Engineer: What surface does this nanobody cover on RNase P component 2, from unclassified Candidatus Hadarchaeia?

The target is: MRRKRRYIAFEFMGEASKREISWAINHVLHARKMEVDKTMLKLVLYDTDSRRGLLRCGHKQVNEVKAAMLSIKKIGGKEASFVILGVSGTVKAAKRKFLAPA

The starting binder is: QVQLVESGGGLVQAGGSLRLSCAASERTISDYDMGWFRQAPGKEREFVAAISWSGAYTDYADSVKGRFTISRDNNKNTISLQMNSLKPEDTAVYYCAAGDPEGYYGVPESYDHWGQGTQVTVSS

Predicted starting complex, target first:
């Protein structure tokens, strides 16, 4: 079966940089011992003004990655939470659907 | 272009300790997540330890937790791996790597820059 990419659009509530958000997600996924191909994981975009971003993952891992993101309650000792906005097959579609200005 | 050179490998008895060092040049490592990976003959390269760009966060493979400690020294542009309570199964070539903080730190694919490796051999 071909490896396909998915982009999880999210909004972040809390005080953290793009790099801190990325590390926190990776840390939770590291602790979860699953048959998940993590080579495709990348925080592709994060805009600090809108607090919205795109996380790339493999198409077979979307539900587990969403669950991992939603389990995060603190980053850097500060309160944190994620809201999943949607999933897309491309960055262009994800930007149009979930990251466009209101 | 960051260049990485490992040192500190060698032969050690089981239960012993070694400290690996990775010197970076051409660029500072302050914008990279840094990792240690290892590869034994006939096996895939495996994750050992990672340290965030700031040094504030670390993670380890389960097989080395409590025995190995990764650290970084931005003044010297180095990272280190302190290896205690060494076992024969720790025998491998150890690689230092630097990668973009936005990727997953536990896989080689996230790292763009690699050292040449240093051999660690643990005898029983």
């Amino acid at each position: 079966m071909r490896r396909k990419r998915r982009y999880i659009a999210f909004e972040f509530m809390g005080e953290a940089s793009k790099r801190e958000i990325s590390w926190a997600i990776n840390h939770v996924l590291h602790a979860r011992k699953m048959e998940v191909d993590k080579t495709m994981l990348k925080l592709v975009l994060y805009d600090t003004d809108s607090r919205r971003g795109l996380l790339r993952c493999g198409h077979k891992q979307v539900n587990e990655v969403k669950a991992a993101m939603l389990s995060i309650k603190k980053i850097g000792g500060k309160e944190a939470s994620f809201v999943i906005l949607g999933v897309s097959g491309t960055v262009k579609a994800a930007k149009r659907k979930f990251l466009a200005p209101a | 272009q960051v260049q990485l050179v490992e040192s500190g490998g060698g032969l050690v008895q089981a239960g012993g300790s070694l400290r690996l060092s990775c010197a970076a040049s051409e660029r500072t490592i302050s914008d990279y997540d840094m990792g240690w990976f290892r590869q034994a003959p006939g096996k895939e390269r495996e994750f050992v330890a990672a340290i965030s760009w700031s040094g504030a966060y670390t993670d380890y493979a389960d097989s080395v937790k409590g025995r190995f400690t990764i650290s970084r020294d931005n003044n010297k542009n180095t990272i280190s791996l302190q290896m205690n309570s060494l076992k024969p199964e720790d025998t491998a070539v150890y690689y230092c790597a630097a990668g973009d903080p936005e990727g997953y730190y536990g896989v080689p694919e996230s790292y763009d820059h690699w050292g040449q490796g240093t051999q660690v051999t643990v005898s029983s």

Analyst: Mainly a helical face carrying the target's R19, W23, N26, H27 and H30, plus a nearby loop and strand. Numbering is sequential along each chain, with no antibody scheme. All structures and binding changes here are computed, and none is confirmed by measurement.

Engineer: Call the best design so far the template. What should D33N do to target engagement?

Analyst: Stronger engagement is predicted, so it enters the template. This CDR1 residue rests against the target's W23 either way. Removing a charge beside that ring may be what helps.

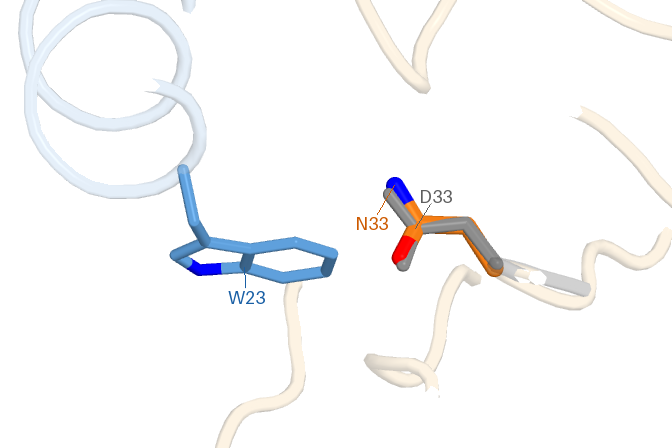
D33N beside the target's W23, with the old side chain gray, the new one orange and the target blue. In every panel, a dashed line is a polar contact in that particular model; the description keeps to bonds found in a majority of the models.

Engineer: Is the Y105F variant worse at binding than the template?

Analyst: No, they're predicted to be comparable, and tyrosine stays. In CDR3, phenylalanine still lies against the target's W23, N26 and H27, and adds H30. It loses a hydrogen bond to H27, so the hydroxyl seems dispensable.

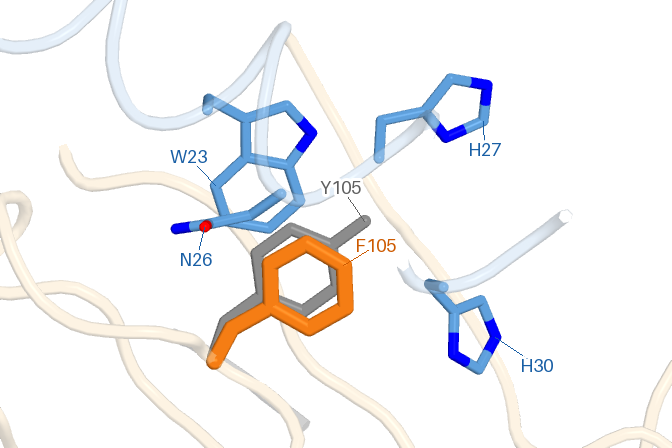
Y105F with the target's W23, N26, H27 and H30.

Engineer: What is the expected affinity change for Y104F?

Analyst: A decrease, so it is dropped. This CDR3 ring still meets the target's N26, H30, K38 and L41, but its hydrogen bond to H30 disappears, as does one between the binder's Y60 backbone and H30. Either loss could contribute.

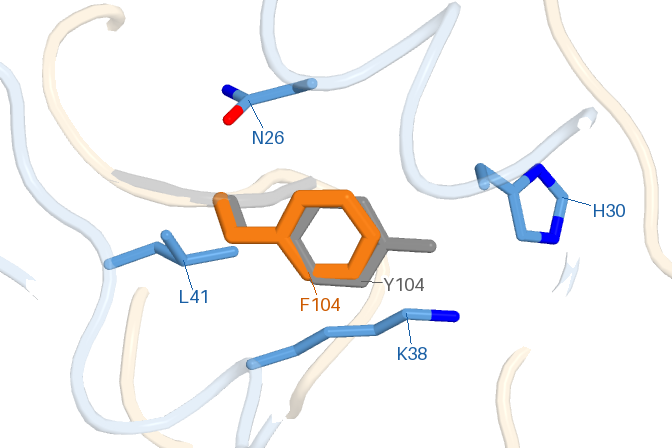
Y104F with the target's N26, H30, K38 and L41.

Engineer: Is E102Y harmful or helpful to the complex?

Analyst: Helpful, by prediction, and it is carried forward. This CDR3 residue keeps its contact with the target's K18 and its backbone pairing with L43. It gives up K42 and a backbone hydrogen bond to S22, and settles against R19 and L43. The ring may suit the nonpolar parts of those side chains.

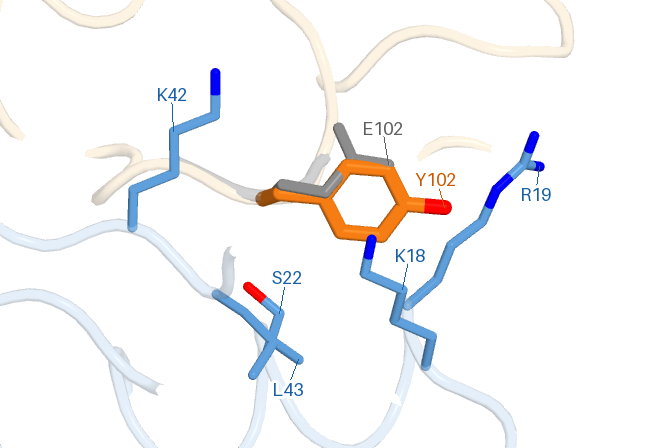
E102Y with the target's K18, R19, S22, K42 and L43.

Engineer: Does S30D weaken or strengthen the association?

Analyst: Neither, as modelled, so serine stays. Both residues only graze the target's R19 from CDR1, probably too distantly for the charge to matter.

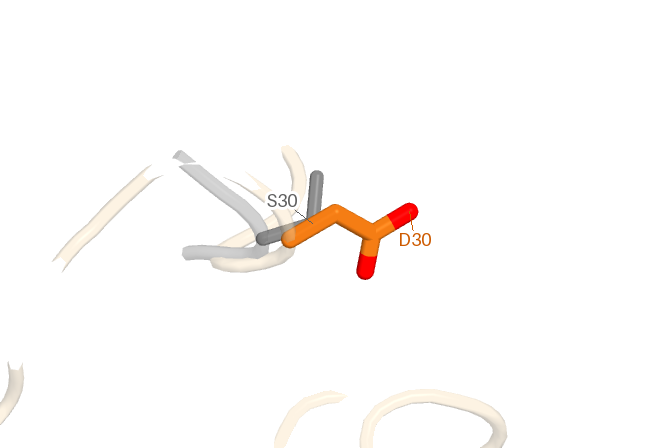
S30D, with no target residue near enough to draw.

Engineer: With Y57R, would the complex be more or less stable?

Analyst: About equally stable in the prediction, and the template stands. This CDR2 position loses a hydrogen bond to the target's E20 but still touches W23. Arginine forms no salt bridge with E20, despite the opposite charges.

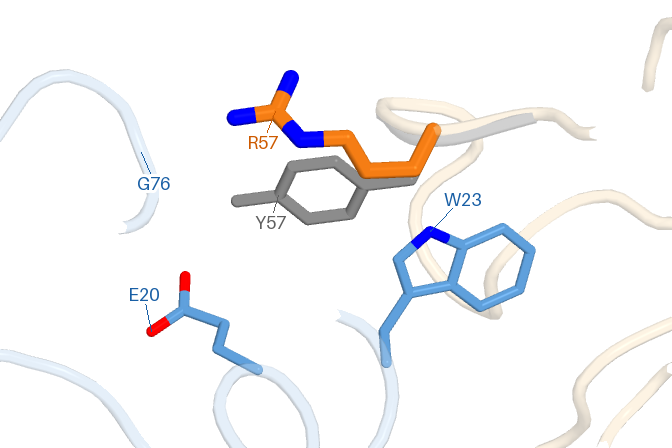
Y57R with the target's E20, W23 and G76.

Engineer: What consequence should Y105E have for engagement?

Analyst: Far weaker engagement is predicted, so it is discarded. Tyrosine spans the target's W23, N26, H27 and H30, while the glutamate variant cannot be placed reliably. Burying a charge in place of a ring is plausibly costly.

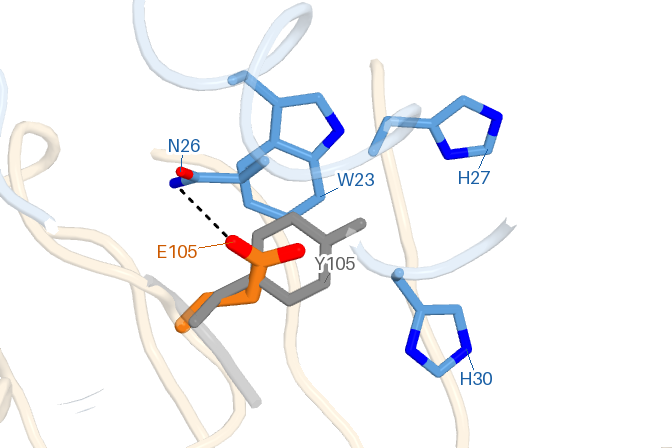
Y105E with the target's W23, N26, H27 and H30.

Engineer: Does Y57M+Y105M bind worse than the template?

Analyst: Yes, far worse by prediction, and neither swap is kept. Both tyrosines lean on the target's W23, and with flexible methionines no dependable binding arrangement emerges. The effects of the two swaps can't be separated.

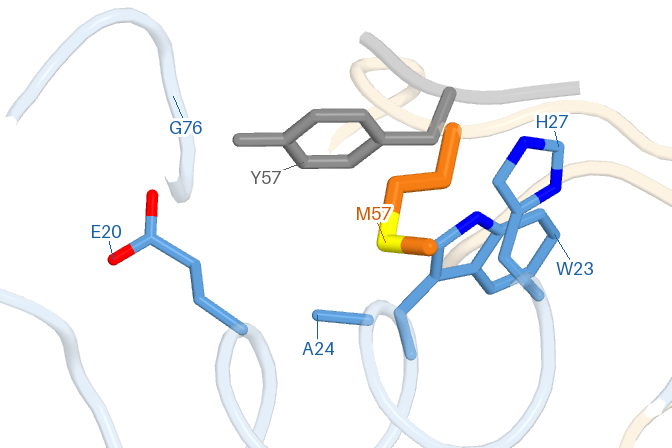
Y57M, overlaid on the template's pose, with the target's E20, W23, A24, H27 and G76.

Engineer: How is affinity expected to change with A50V+S110G?

Analyst: An increase is expected, and both join the template. In CDR2, valine reaches the target's W23, which alanine only brushes. Position 110, in CDR3, makes no lasting target contact before or after. The binder's Y105 gains hydrogen bonds with the target's N26 and the H27 backbone but loses its packing against H27, and the binder's Y104 lets go of the target's H30. Better filling around W23 is plausible, but neither swap can be credited alone.

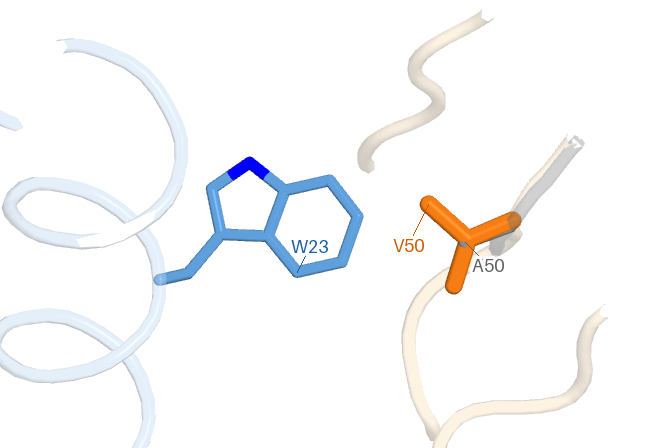
A50V with the target's W23.

Engineer: Does Y105W harm or help the complex?

Analyst: It's computed to be roughly neutral, so tyrosine remains. Tryptophan keeps the contacts with the target's W23 and N26, and trades the hydrogen bond to the H27 backbone for packing against H27 and H30. A larger aromatic ring apparently fits.

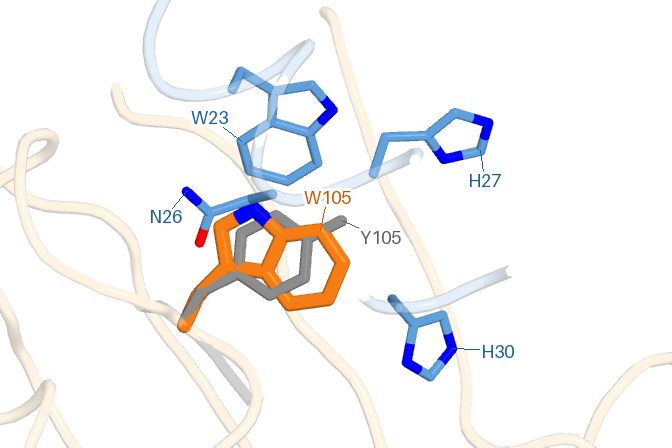
Y105W with the target's W23, N26, H27 and H30.

Engineer: Is the association weaker or stronger with D59F?

Analyst: Weaker, as modelled, so aspartate stays. From CDR2 it hydrogen-bonds to the target's H27. Phenylalanine touches H27 and H30 but cannot make that bond, and the binder's Y60 loses its backbone bond to H30. Nonpolar contact seems a poor substitute here.

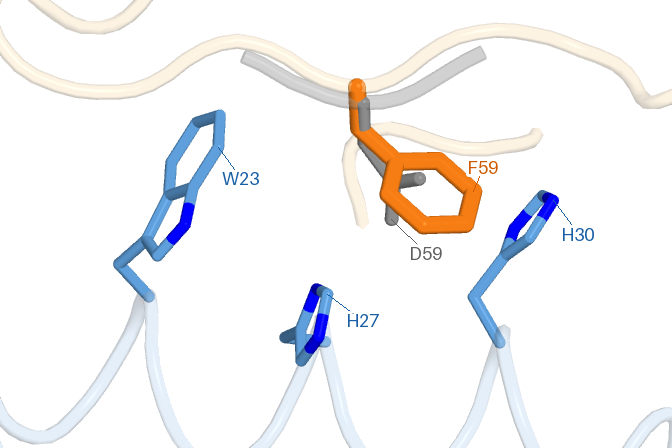
D59F with the target's W23, H27 and H30.

Engineer: If Y102W went in, would the complex be more or less stable?

Analyst: Less stable, the prediction says, so it is left out. Backbone pairing with the target's L43 survives, but packing shifts from L43 to K42, and the hydrogen bond that tyrosine makes to R19 in this template is lost. Tyrosine's shape and hydroxyl may both matter.

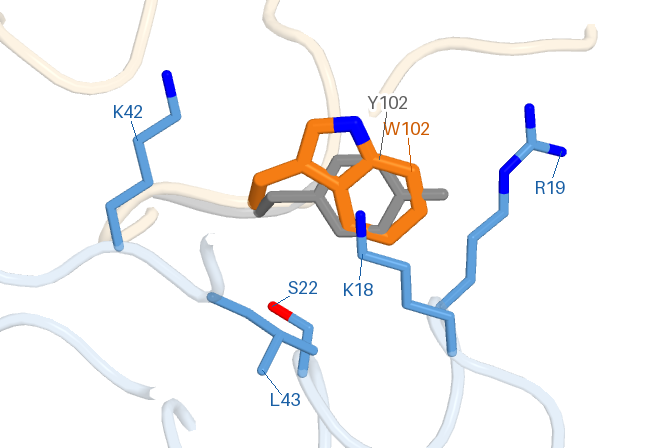
Y102W with the target's K18, R19, S22, K42 and L43.

Engineer: What is the prediction for engagement with S52Y?

Analyst: Much weaker engagement is expected, and serine is retained. It sits in CDR2 against the target's W23. Tyrosine adds contacts with R19 and E20, including a hydrogen bond to the E20 backbone, but the binder's W53 loses its hold on E20 and W23. The added bulk seems to displace that neighbour.

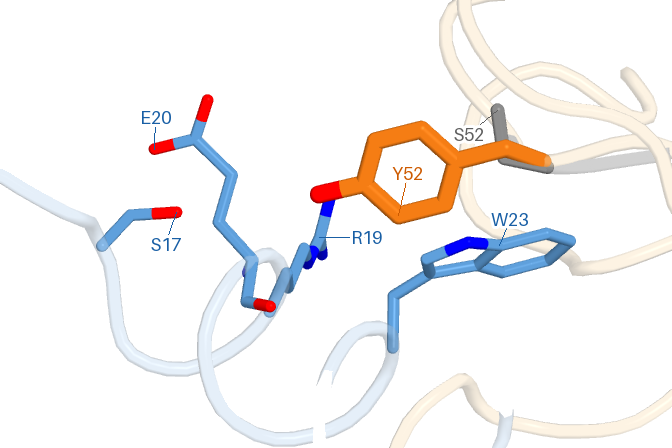
S52Y with the target's S17, R19, E20 and W23.

Engineer: Is Y105I a poorer binder than the template?

Analyst: Yes, it's predicted to be far poorer and is set aside. Isoleucine touches the target's W23, N26, H27 and H30, but without tyrosine's hydrogen bonds. Despite some new packing elsewhere, the binder's Y60 and P101 also lose backbone bonds to the target's H30 and S22. A branched chain may seat the loop less well than a flat ring.

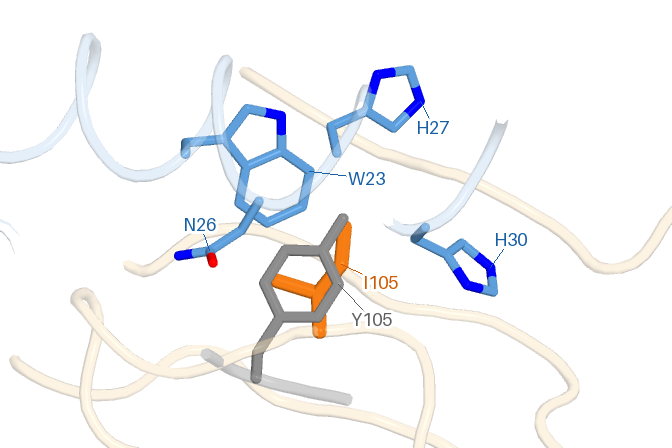
Y105I with the target's W23, N26, H27 and H30.

Engineer: What affinity change is expected for Y105R?

Analyst: A large predicted decrease, so the template is unchanged. The variant has no trustworthy placement from which to read contacts. Arginine's charged, flexible chain presumably cannot replace a ring against the target's W23 and N26.

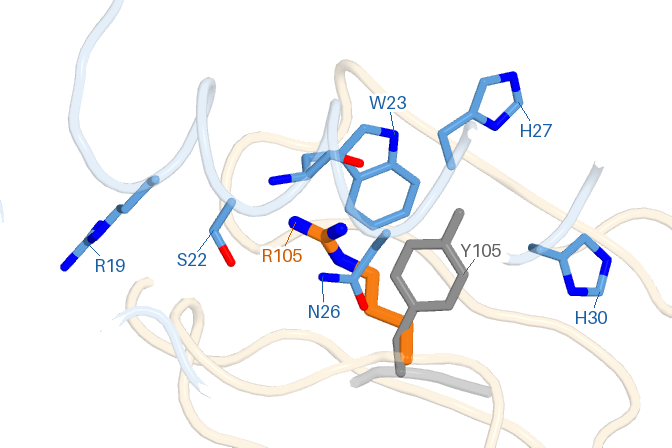
Y105R, overlaid on the template's pose, with the target's R19, S22, W23, N26, H27 and H30.

Engineer: Is P101W helpful or harmful?

Analyst: Very harmful, as computed, so proline stays in CDR3. Proline lies against the target's R19, and tryptophan also reaches K18, S22 and L43. However, the binder's Y102 stops packing against K18 and R19, and its G103 loses a backbone hydrogen bond to the target's N26. Extra bulk or lost rigidity may distort the loop.

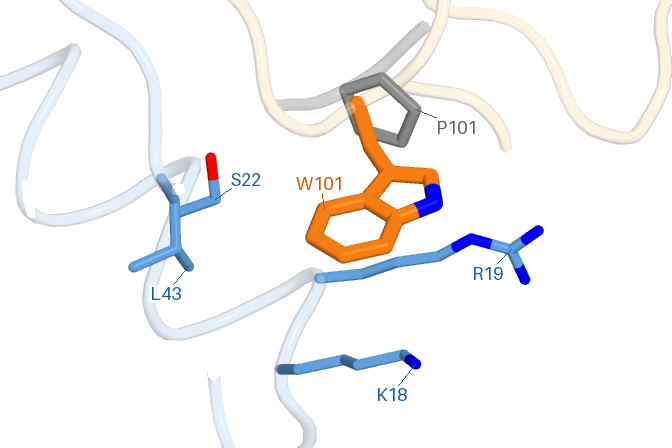
P101W with the target's K18, R19, S22 and L43.

Engineer: Does D31Q weaken or strengthen the association?

Analyst: Neither, by prediction, and it isn't adopted. The salt bridge from CDR1 to the target's R19 becomes a hydrogen bond, so a neutral polar partner seems sufficient.

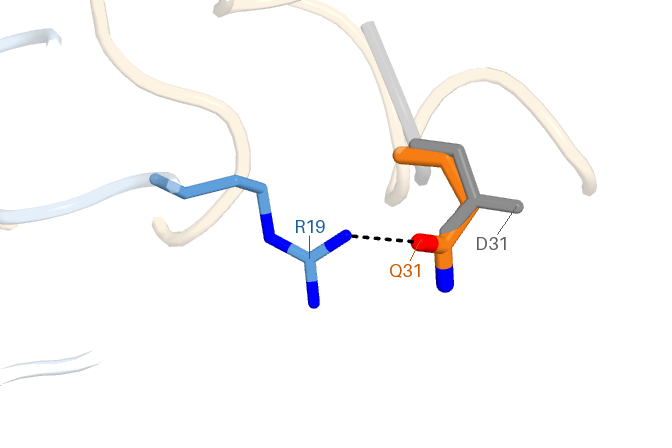
D31Q with the target's R19.

Engineer: Would P101D+Y102L make the complex more or less stable?

Analyst: Far less stable, as modelled, so both are dropped. The original pair grips the target's K18, R19, S22 and L43, whereas the variant finds no convincing fit. Losing proline's rigidity, adding a charge or removing the aromatic ring could each contribute.

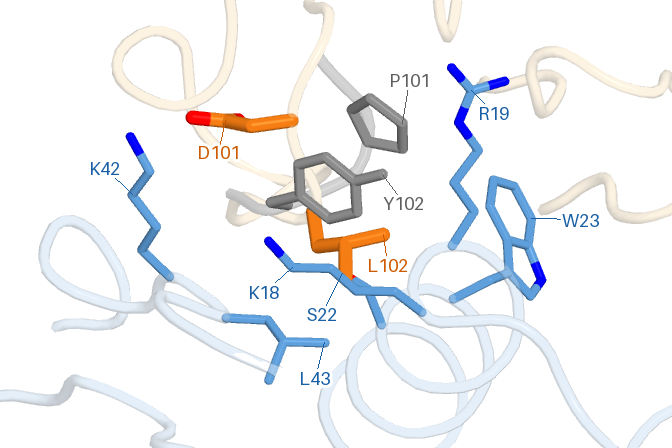
P101D+Y102L, overlaid on the template's pose, with the target's K18, R19, S22, W23, K42 and L43.

Engineer: What should Y57F do to engagement?

Analyst: No real change is predicted, so tyrosine stays. Either ring rests on the target's W23, and the hydroxyl appears to add little.

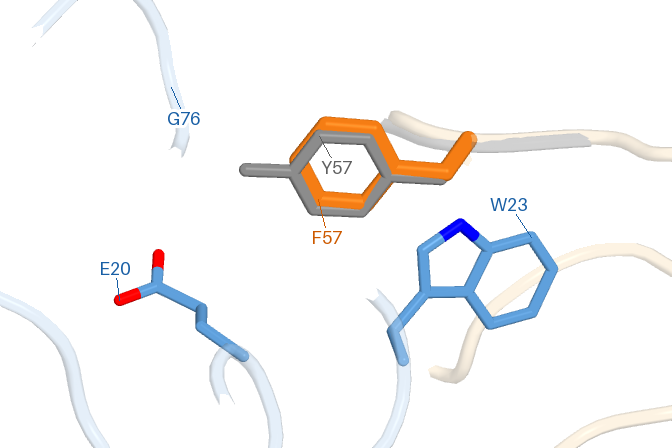
Y57F with the target's E20, W23 and G76.

Engineer: Which design comes out best overall?

Analyst: The one carrying D33N+A50V+E102Y+S110G. It is predicted to bind far better than the start, with a confidently modelled interface.

Its sequence is: QVQLVESGGGLVQAGGSLRLSCAASERTISDYNMGWFRQAPGKEREFVAVISWSGAYTDYADSVKGRFTISRDNNKNTISLQMNSLKPEDTAVYYCAAGDPYGYYGVPEGYDHWGQGTQVTVSS

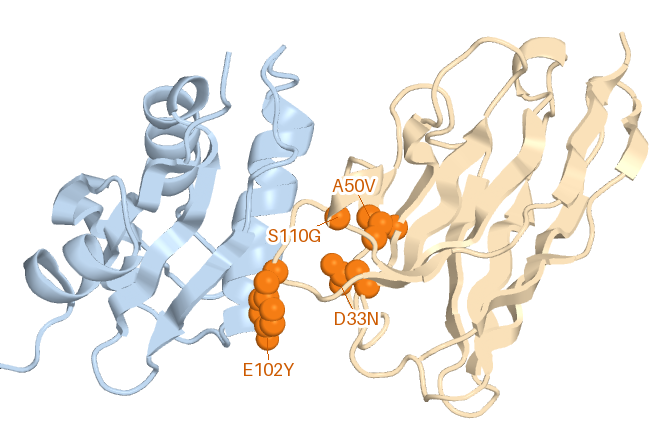
The final complex, with the target pale blue, the binder pale orange and side chains that differ from the start as orange spheres.

Engineer: So what does this target want from a binder?

Analyst: The predictions favor close packing around the target's W23. On the binder, that means neutral asparagine at 33, a small residue at 52 that leaves room for W53, and an aromatic ring at 105, where tyrosine, phenylalanine and tryptophan all serve. Valine at 50 is favored together with glycine at 110.

They also favor the binder's P101 and Y102 against the target's R19, with Y102 pairing through its backbone with the target's L43. Tyrosine is preferred to phenylalanine at 104, as is a hydrogen-bonding aspartate at 59, facing the target's H27. Binder positions 30, 31 and 57 tolerate the single swaps tried.

They disfavor charged or aliphatic side chains at 105, bulky rings at 52 or 101, and tryptophan at 102. A larger residue can touch more of the target while costing its neighbours their contacts.